User: What surface of the target does this binder cover?

Reply: The target is an alkyl hydroperoxide reductase from Bacteroidota, possibly a single domain of it. The binder, a nanobody, covers a patch of strands and loops flanked by helices, where hydrophobic side chains lie among polar and charged ones. The structures are predicted, and each effect described comes from a computed assessment of the interface rather than a measurement.

User: Here are the sequences, both numbered sequentially, without an antibody numbering scheme.

Target: MVVFYRGLHCPVCKKHLQQLHELIPAFEERGVNVVAVSMDTEKRARLSRKDWELPNLILGYELSKESAVEWGLYLSEAVKDGEPAVFSEPGLFLIDNKNEVYYSNINSNPWGRPYLPTFVKAVDYIVKSGYPARGEMI

Starting binder: QVQLQESGGGLVQAGGSLRLSCVASGRTSSNTPMVWFRQAPGKERKFVAAILGGETNYAESVKGRFTISRDNAKNTVHLQMNSLKPEDTAVYYCHSLDLSSPRAYWGKGTQVTVSS

Co-folded model of the target and the binder:
């Protein structure tokens, strides 16, 4: 599972990643590897890991603008002091063992992201029932 | 495309040590997470250790015994396993995520057997 977040400047992202961190054992028990990723510099990602108390969460950094577009993420410009010049808006992806996207959630803003405790239970259903990827009509 | 190849597995007595290596071929960088997993017979794959830049994470069962390290010049990740226990017997897999596209890469695995 790949979780894209906005960066160190985002307090709503802090709360979301803290909840994700608490649920890492539950995801791993279900065979789901968890990584969080932002466009932040290495230094800012390390500060997020330290200051947000995320020692067991892998924080990817320096996601390129090109890669963010390839994932289908929204991009934003800074609108206030303390924001990076450009950053990605949130996304959550489940990638199966065939390197195909099973689930995607893409947000234009930090609110209304998947509620992770309920999402862990959805993973139980997916694994138990063999429920196919949806959104297949293009 | 990234290809991963594990090596350094084998048979060892309890209390012994092994050093696993994972060589990545293709496009990699220091901001690409590299992860070791292991799979005991009849069980699911479990997280062992991860490295990203200078940051490392360990499963609680291996803390203080295992050390992950990275040689970016050689595109190689190492897992130093000390004070090995029979419970550490598993196939050890190297894993990487390609952030340029929604792709994950797995090595073929290397067998570690710890005899009591």
């Amino acid at each position: 599972m790949v979780v894209f977040y906005r960066g160190l400047h985002c307090p709503v992202c802090k709360k979301h990643l803290q909840q994700l961190h608490e649920l890492i054992p539950a995801f791993e028990e279900r065979g789901v590897n968890v990584v969080a990723v932002s466009m932040d510099t290495e230094k800012r990602a390390r500060l997020s890991r330290k200051d947000w108390e995320l020692p067991n969460l892998i924080l990817g950094y320096e996601l390129s603008k090109e890669s963010a577009v390839e994932w289908g993420l929204y991009l934003s410009e800074a609108v206030k002091d303390g924001e990076p010049a450009v950053f990605s808006e949130p996304g959550l992806f489940l990638i199966d063992n065939k390197n195909e996207v099973y689930y995607s959630n893409i947000n234009s803003n930090p609110w209304g992201r998947p509620y992770l405790p309920t999402f862990v239970k959805a993973v139980d259903y997916i694994v138990k029932s063999g429920y196919p990827a949806r959104g297949e009509m293009i | 495309q990234v290809q991963l190849q594990e090596s350094g597995g084998g048979l060892v007595q309890a209390g012994g040590s092994l050093r696993l290596s994972c060589v990545a071929s293709g496009r990699t960088s220091s901001n690409t997470p590299m992860v070791w997993f292991r799979q005991a017979p009849g069980k699911e794959r479990k997280f062992v250790a991860a490295i990203l830049g200078g940051e490392t994470n360990y499963a609680e069962s291996v803390k203080g015994r295992f050390t992950i390290s990275r040689d970016n010049a050689k595109n190689t990740v190492h897992l130093q396993m000390n004070s090995l226990k029979p419970e550490d017997t598993a196939v050890y897999y190297c894993h990487s995520l390609d952030l340029s596209s929604p792709r994950a890469y797995w090595g073929k695995g290397t067998q570690v057997t710890v005899s009591s």

Each candidate mutates the reference, meaning the best binder so far. What does Ala104Lys do in CDR3, where the alanine's backbone hydrogen-bonds to target Asn99?

Reply: It is computed to be unfavorable, and the binder cannot be placed reliably. A long, charged side chain may not fit where the backbone approaches the target so closely.

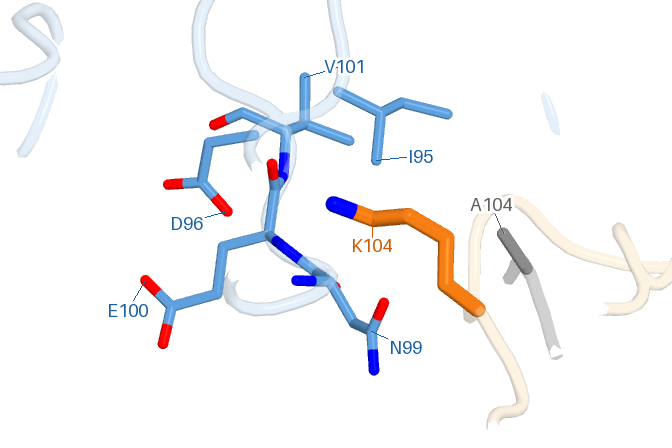
Ala104Lys near target Asn99 and Val101, with the old side chain gray, the new one orange and target residues blue. Each close-up shows one of several predicted models, with close polar atoms joined by dashes; the discussion ignores those that don't recur across predictions.

User: What about Leu52Ser, Gly54Arg and Glu55Arg in CDR2? The leucine rests against target Ile58, Leu59 and Tyr61, the glycine has no lasting contact, and the glutamate forms salt bridges with target Arg46 and Arg49.

Reply: This candidate is computed to be unfavorable, with no dependable binding mode. Lost hydrophobic contact and repulsion between arginines are both plausible causes, but the mutations cannot be judged separately.

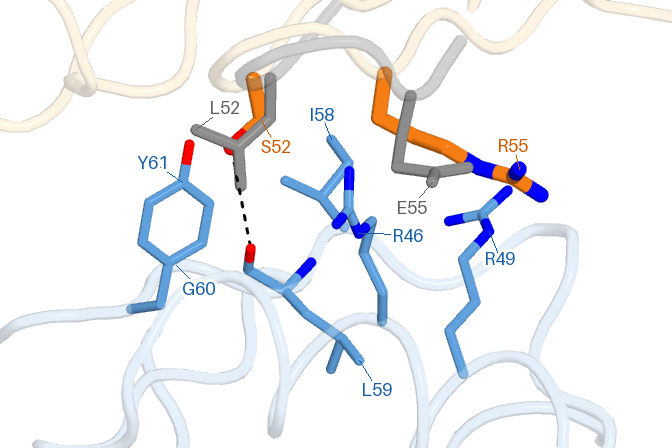
Glu55Arg and Leu52Ser near target Arg46, Arg49, Ile58 and Tyr61.

User: Binder Leu99, in CDR3, touches target Val37 and hydrogen-bonds through its backbone to target Trp71. How does Leu99Phe fare?

Reply: The computed effect is neutral, so the leucine stays. Phenylalanine keeps both interactions and reaches target Val35 and Gly60, while binder Ser100 gains a backbone hydrogen bond to target Ser67. The site seems to accept a larger hydrophobic group without rewarding it.

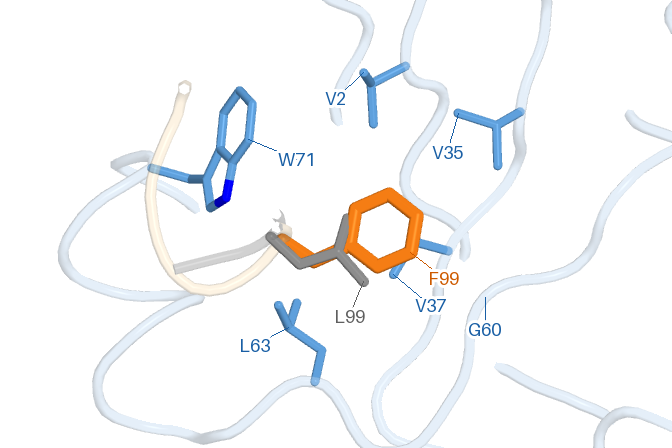
Leu99Phe near target Val35, Val37, Gly60 and Trp71.

User: And Pro102Arg, where the CDR3 proline lies against target Trp71 and Val101?

Reply: That is computed to be strongly favorable and becomes the reference. Arginine lies along target Glu70 and Trp71 and hydrogen-bonds to the Glu70 backbone. Its long chain probably suits the aromatic surface while delivering a donor that proline lacks. Elsewhere, binder Leu99 picks up target Phe4, and binder Glu55 loses its salt bridge to target Arg46.

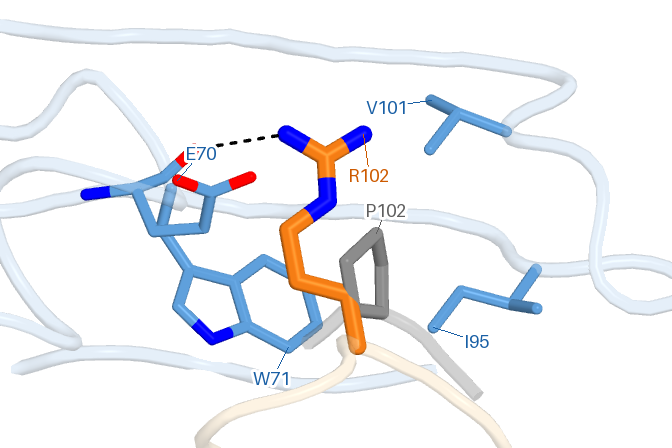
Pro102Arg near target Glu70, Trp71 and Val101.

User: What happens with Glu55Gln, Asn57Arg and Ala104Gly? The glutamate touches target Arg46 and pairs with Arg49. The asparagine contacts target Ile58 and bonds to the Asn56 backbone, and the alanine has its backbone bond to target Asn99.

Reply: Together they are computed to be favorable, and all are carried forward. The binder shifts. Its Gln55 hydrogen-bonds to target Arg49 and the Leu59 backbone while touching Ile58. Its Arg57 keeps the asparagine's contacts and adds target Ile24, a hydrogen bond to Asn33 and a salt bridge with Glu28. Binder Gly104 retains the backbone bond, and binder His95 and Trp106 gain hydrogen bonds to target Asn99 and the Asn97 backbone, respectively. The wider polar network may explain the gain, though no single mutation can claim it.

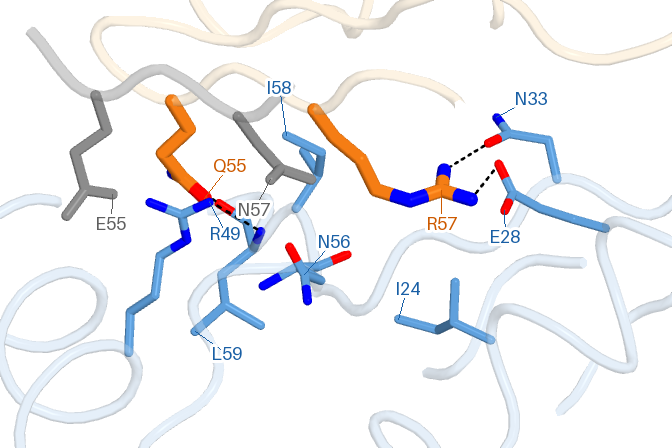
Asn57Arg and Glu55Gln near target Glu28, Asn33, Arg49, Ile58 and Leu59.

User: Binder Arg102 touches target Glu70 and Trp71 and bonds to the Glu70 backbone. What does Arg102Val give?

Reply: An unfavorable computed result, so arginine stays. Valine touches both residues but cannot make the hydrogen bond. Together with the proline comparison, this suggests that nonpolar contact alone falls short here.

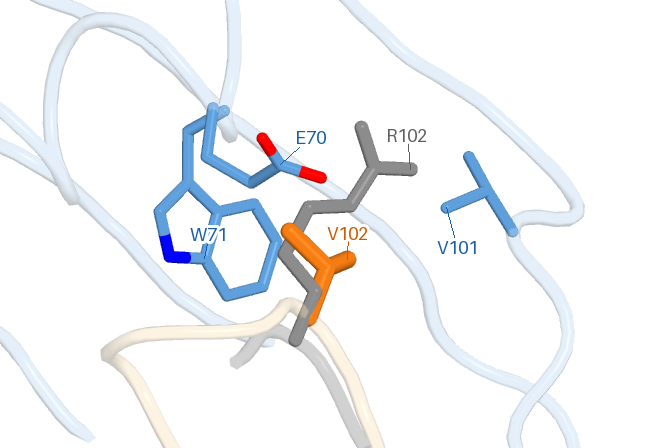
Arg102Val near target Glu70 and Trp71.

User: In CDR1, binder Asn31 leans on target Tyr61 and hydrogen-bonds to its backbone. What about Asn31Ser?

Reply: It is computed to make no real difference, and the reference stands. Serine bonds to the backbone of target Tyr61 and Glu62, so either small polar residue can apparently serve this edge.

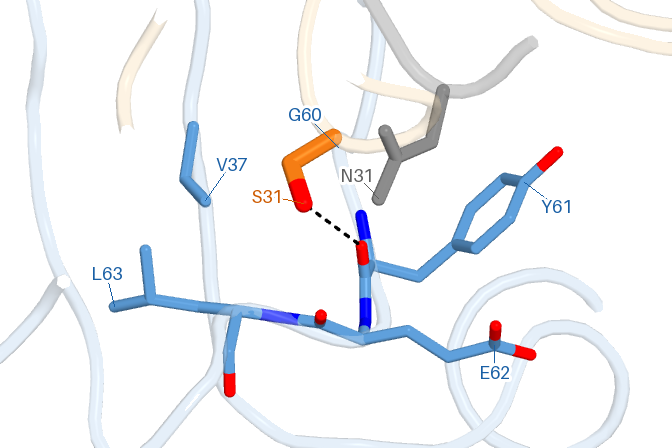
Asn31Ser near target Tyr61 and Glu62.

User: How do Val35Asn, Leu99Val and Gly104Ser fare together? Binder Val35 grazes target Asn33, the leucine meets target Val37 and Trp71, and the glycine's backbone bonds to target Asn99.

Reply: The set is computed to be neutral and is not kept. Binder Asn35 makes no lasting contact, binder Val99 touches target Phe4, Val37 and Trp71, and binder Ser104 adds a side-chain bond to target Asn99. However, binder Gln55 and His95 lose their bonds to target Arg49 and Asn99, so gains and losses may cancel.

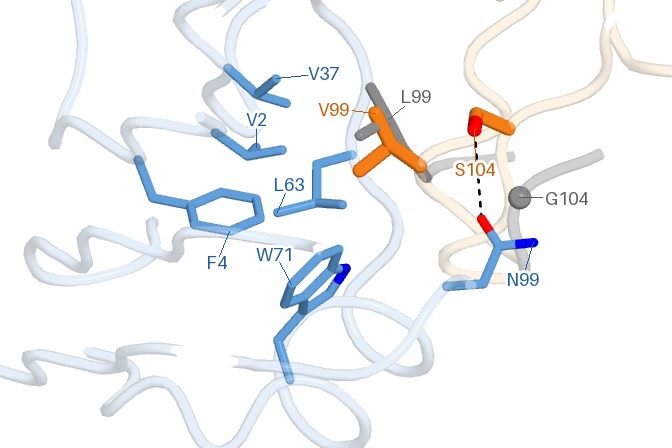
Leu99Val and Gly104Ser near target Phe4, Val37, Trp71 and Asn99.

User: What about Leu52Gln, Gln55Leu and Thr56Phe? The leucine touches target Ile58, the glutamine bonds to target Arg49 and the Leu59 backbone, and the threonine skims target Arg49, Pro55 and Ile58.

Reply: This combination is computed to be strongly unfavorable and yields no trustworthy complex. It puts a polar group at a hydrophobic contact and a hydrophobic group at a hydrogen-bonding site. Either could hurt, as could the added ring.

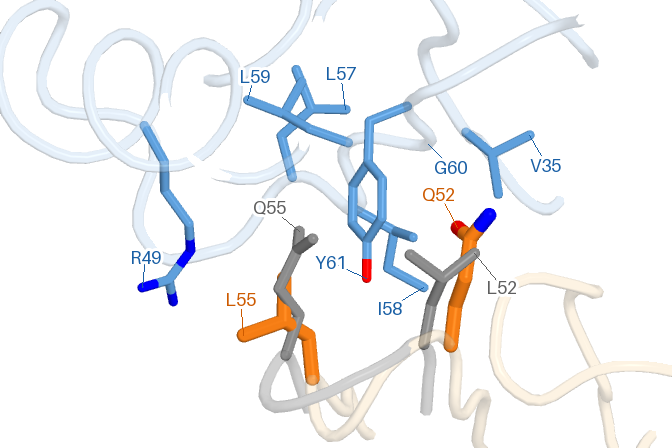
Gln55Leu and Leu52Gln near target Arg49, Ile58 and Leu59.

User: And Leu99Gly, at the residue that touches target Val37 and makes a backbone bond to target Trp71?

Reply: The computed effect is strongly unfavorable. The backbone bond survives, but the Val37 contact disappears. Since phenylalanine is tolerated, as is valine within a combination, the position seems to need a hydrophobic side chain more than one exact shape. Glycine may also loosen the loop.

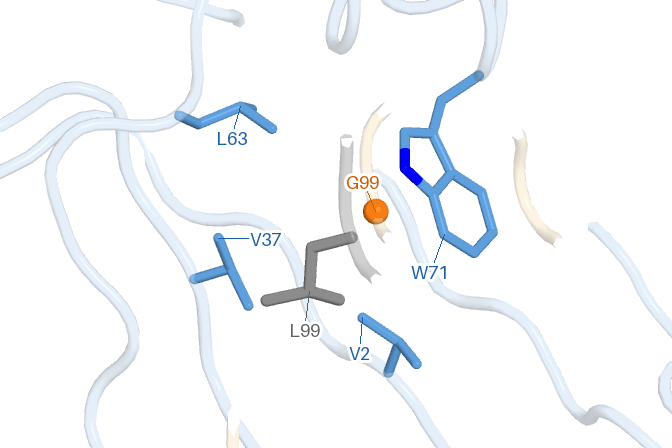
Leu99Gly near target Val37 and Trp71.

User: Binder Gln55 lies against target Arg49, Ile58 and Leu59, bonding to Arg49 and the Leu59 backbone. What does Gln55Ile do alone?

Reply: It is computed to be very unfavorable, leaving the binder's placement uncertain. Isoleucine's side chain can make neither hydrogen bond, and its branching may fit poorly.

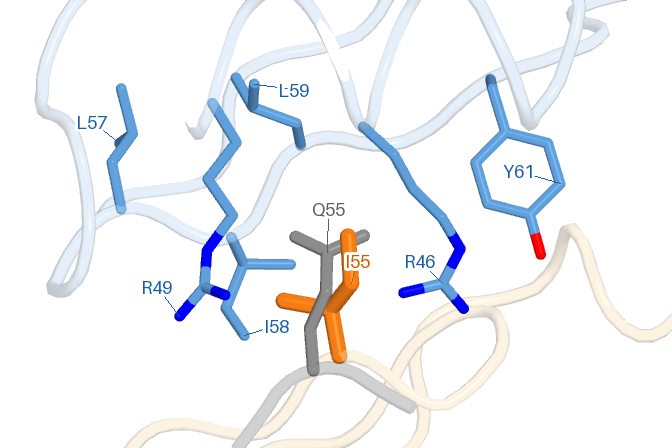
Gln55Ile near target Arg49, Ile58 and Leu59.

User: Next door, binder Thr56 only brushes target Arg49, Pro55 and Ile58. What about Thr56Met?

Reply: A neutral computed result leaves threonine in place. Methionine brushes the same residues just as lightly, so its extra length seems to find nothing to grip.

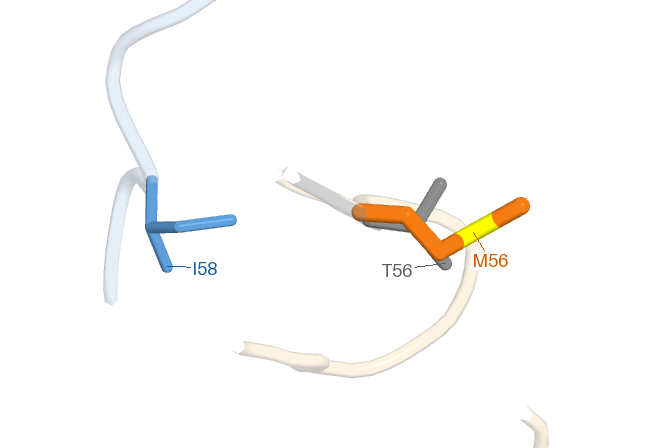
Thr56Met near target Ile58.

User: And Thr56Asp, at that same lightly touching position?

Reply: That too is computed to be neutral and is not adopted. Aspartate bonds to target Arg49 through its own backbone, with no salt bridge. Side-chain identity appears to matter little among these three residues.

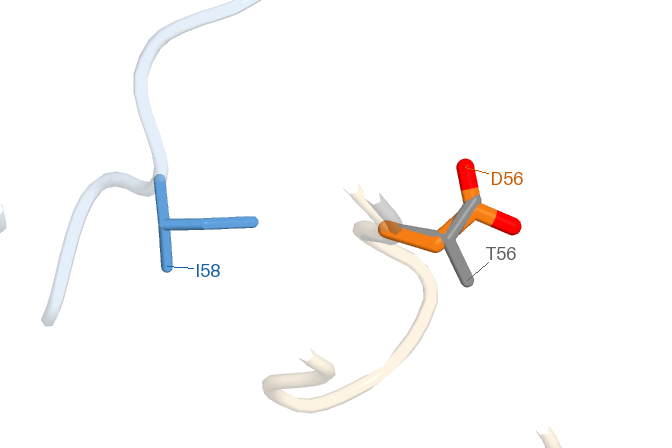
Thr56Asp near target Ile58.

User: What does Gln55Ser do, given the glutamine's contacts with target Arg49, Ile58 and Leu59?

Reply: Serine is computed to be strongly unfavorable. It still hydrogen-bonds to target Arg49 but loses the Leu59 backbone bond and the close side-chain contacts. Taken with isoleucine, this suggests a need for both length and a polar tip, which glutamine and the original glutamate share.

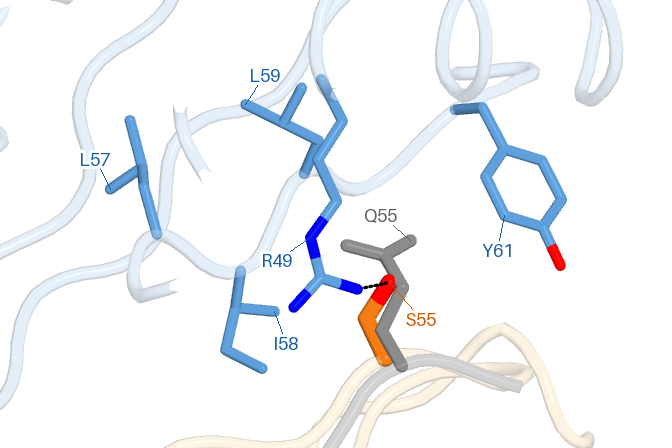
Gln55Ser near target Arg49, Ile58 and Leu59.

User: Binder Pro33, in CDR1, touches target Ile58 in the starting design but has no lasting contact in the reference. How does Pro33Tyr fare?

Reply: It is computed to be favorable and becomes the reference. The tyrosine lies against target Asn33, Val35 and Ile58 and hydrogen-bonds to that asparagine. Its ring probably fills unused space over the hydrophobic patch, with a polar partner at the rim. Binder Leu99 also gains contact with target Val2.

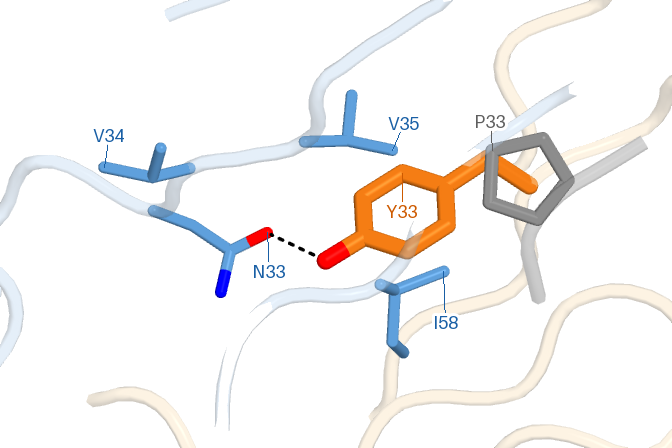
Pro33Tyr near target Asn33, Val35 and Ile58.

User: In CDR3, binder Ser101 scarcely reaches target Glu70. What about Ser101Asp?

Reply: Its computed effect is negligible, so serine stays. Aspartate is just as marginal a contact, probably too loosely engaged for the like charges to matter.

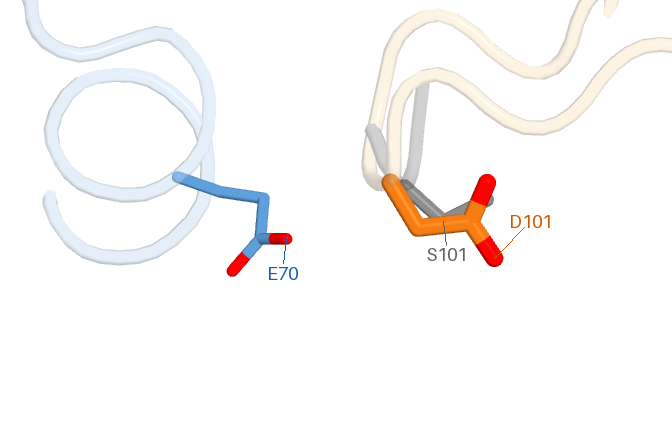
Ser101Asp near target Glu70.

User: What about Thr56Tyr, Arg57Tyr and Ser101Gly? The threonine skims target Arg49 and Ile58, and the serine skims target Glu70. The arginine pairs with target Glu28, touches Ile58 and bonds to the Asn56 backbone.

Reply: The outcome is computed to be strongly unfavorable. The binder moves, its Tyr57 ends up against target Tyr61, and its Tyr56 and Gly101 hold no lasting contacts. Losing the arginine's interactions is a plausible cause, although the other mutations may contribute.

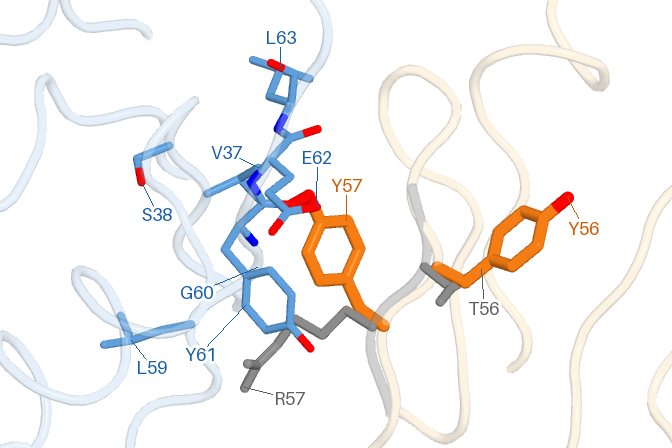
Arg57Tyr and Thr56Tyr near target Leu59, Tyr61 and Glu62, with the old binder laid onto the new pose.

User: And Tyr33Asn, Val35Tyr and Leu97Phe? The tyrosine covers target Asn33, Val35 and Ile58, the binder's valine grazes target Asn33, and the CDR3 leucine grazes target Val2.

Reply: This candidate is computed to be unfavorable and is dropped. Binder Tyr35 reaches target Asn33 and binder Phe97 meets target Trp71 and Ile95, but binder Asn33 only skims target Val35 and Ile58. Binder Arg102 also loses its hold on target Glu70, and binder His95 its bond to target Asn99. The new rings apparently fail to offset those losses.

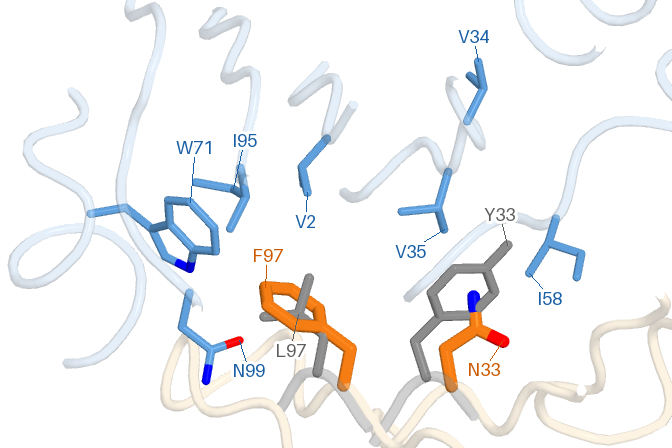
Tyr33Asn and Leu97Phe near target Val35, Ile58, Trp71 and Ile95.

User: Which design comes out best?

Reply: The one carrying Pro33Tyr, Glu55Gln, Asn57Arg, Pro102Arg and Ala104Gly. It is computed to be far more favorable than the start, with a confidently predicted interface.

Final binder: QVQLQESGGGLVQAGGSLRLSCVASGRTSSNTYMVWFRQAPGKERKFVAAILGGQTRYAESVKGRFTISRDNAKNTVHLQMNSLKPEDTAVYYCHSLDLSSRRGYWGKGTQVTVSS

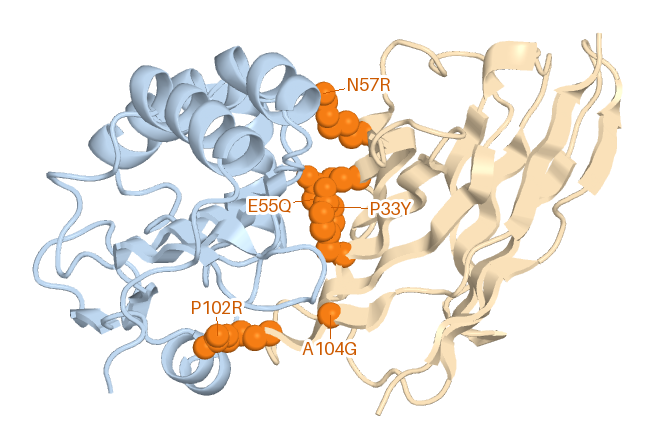
The whole final complex, with the target pale blue, the binder pale orange and side chains that differ from the start as orange spheres.

User: What does this target want from a binder?

Reply: The predictions favor hydrophobic cover bordered by long side chains that can hydrogen-bond. Single mutations give the clearest support for tyrosine at binder position 33, over target Val35 and Ile58; glutamine at 55, between target Arg49 and the Leu59 backbone; a hydrophobic residue at 99, against target Val37; and arginine at 102, along target Glu70 and Trp71.

Leucine at binder position 52, on target Ile58, and arginine at 57, paired with target Glu28, also look useful, though that evidence comes only from combinations. Small residues suit binder position 104 beside target Asn99, while 31, 56 and 101 tolerate the single mutations tried.

The predictions argue against lysine at binder position 104, glycine at 99, a short or purely hydrophobic side chain at 55, and nonpolar residues such as proline or valine at 102.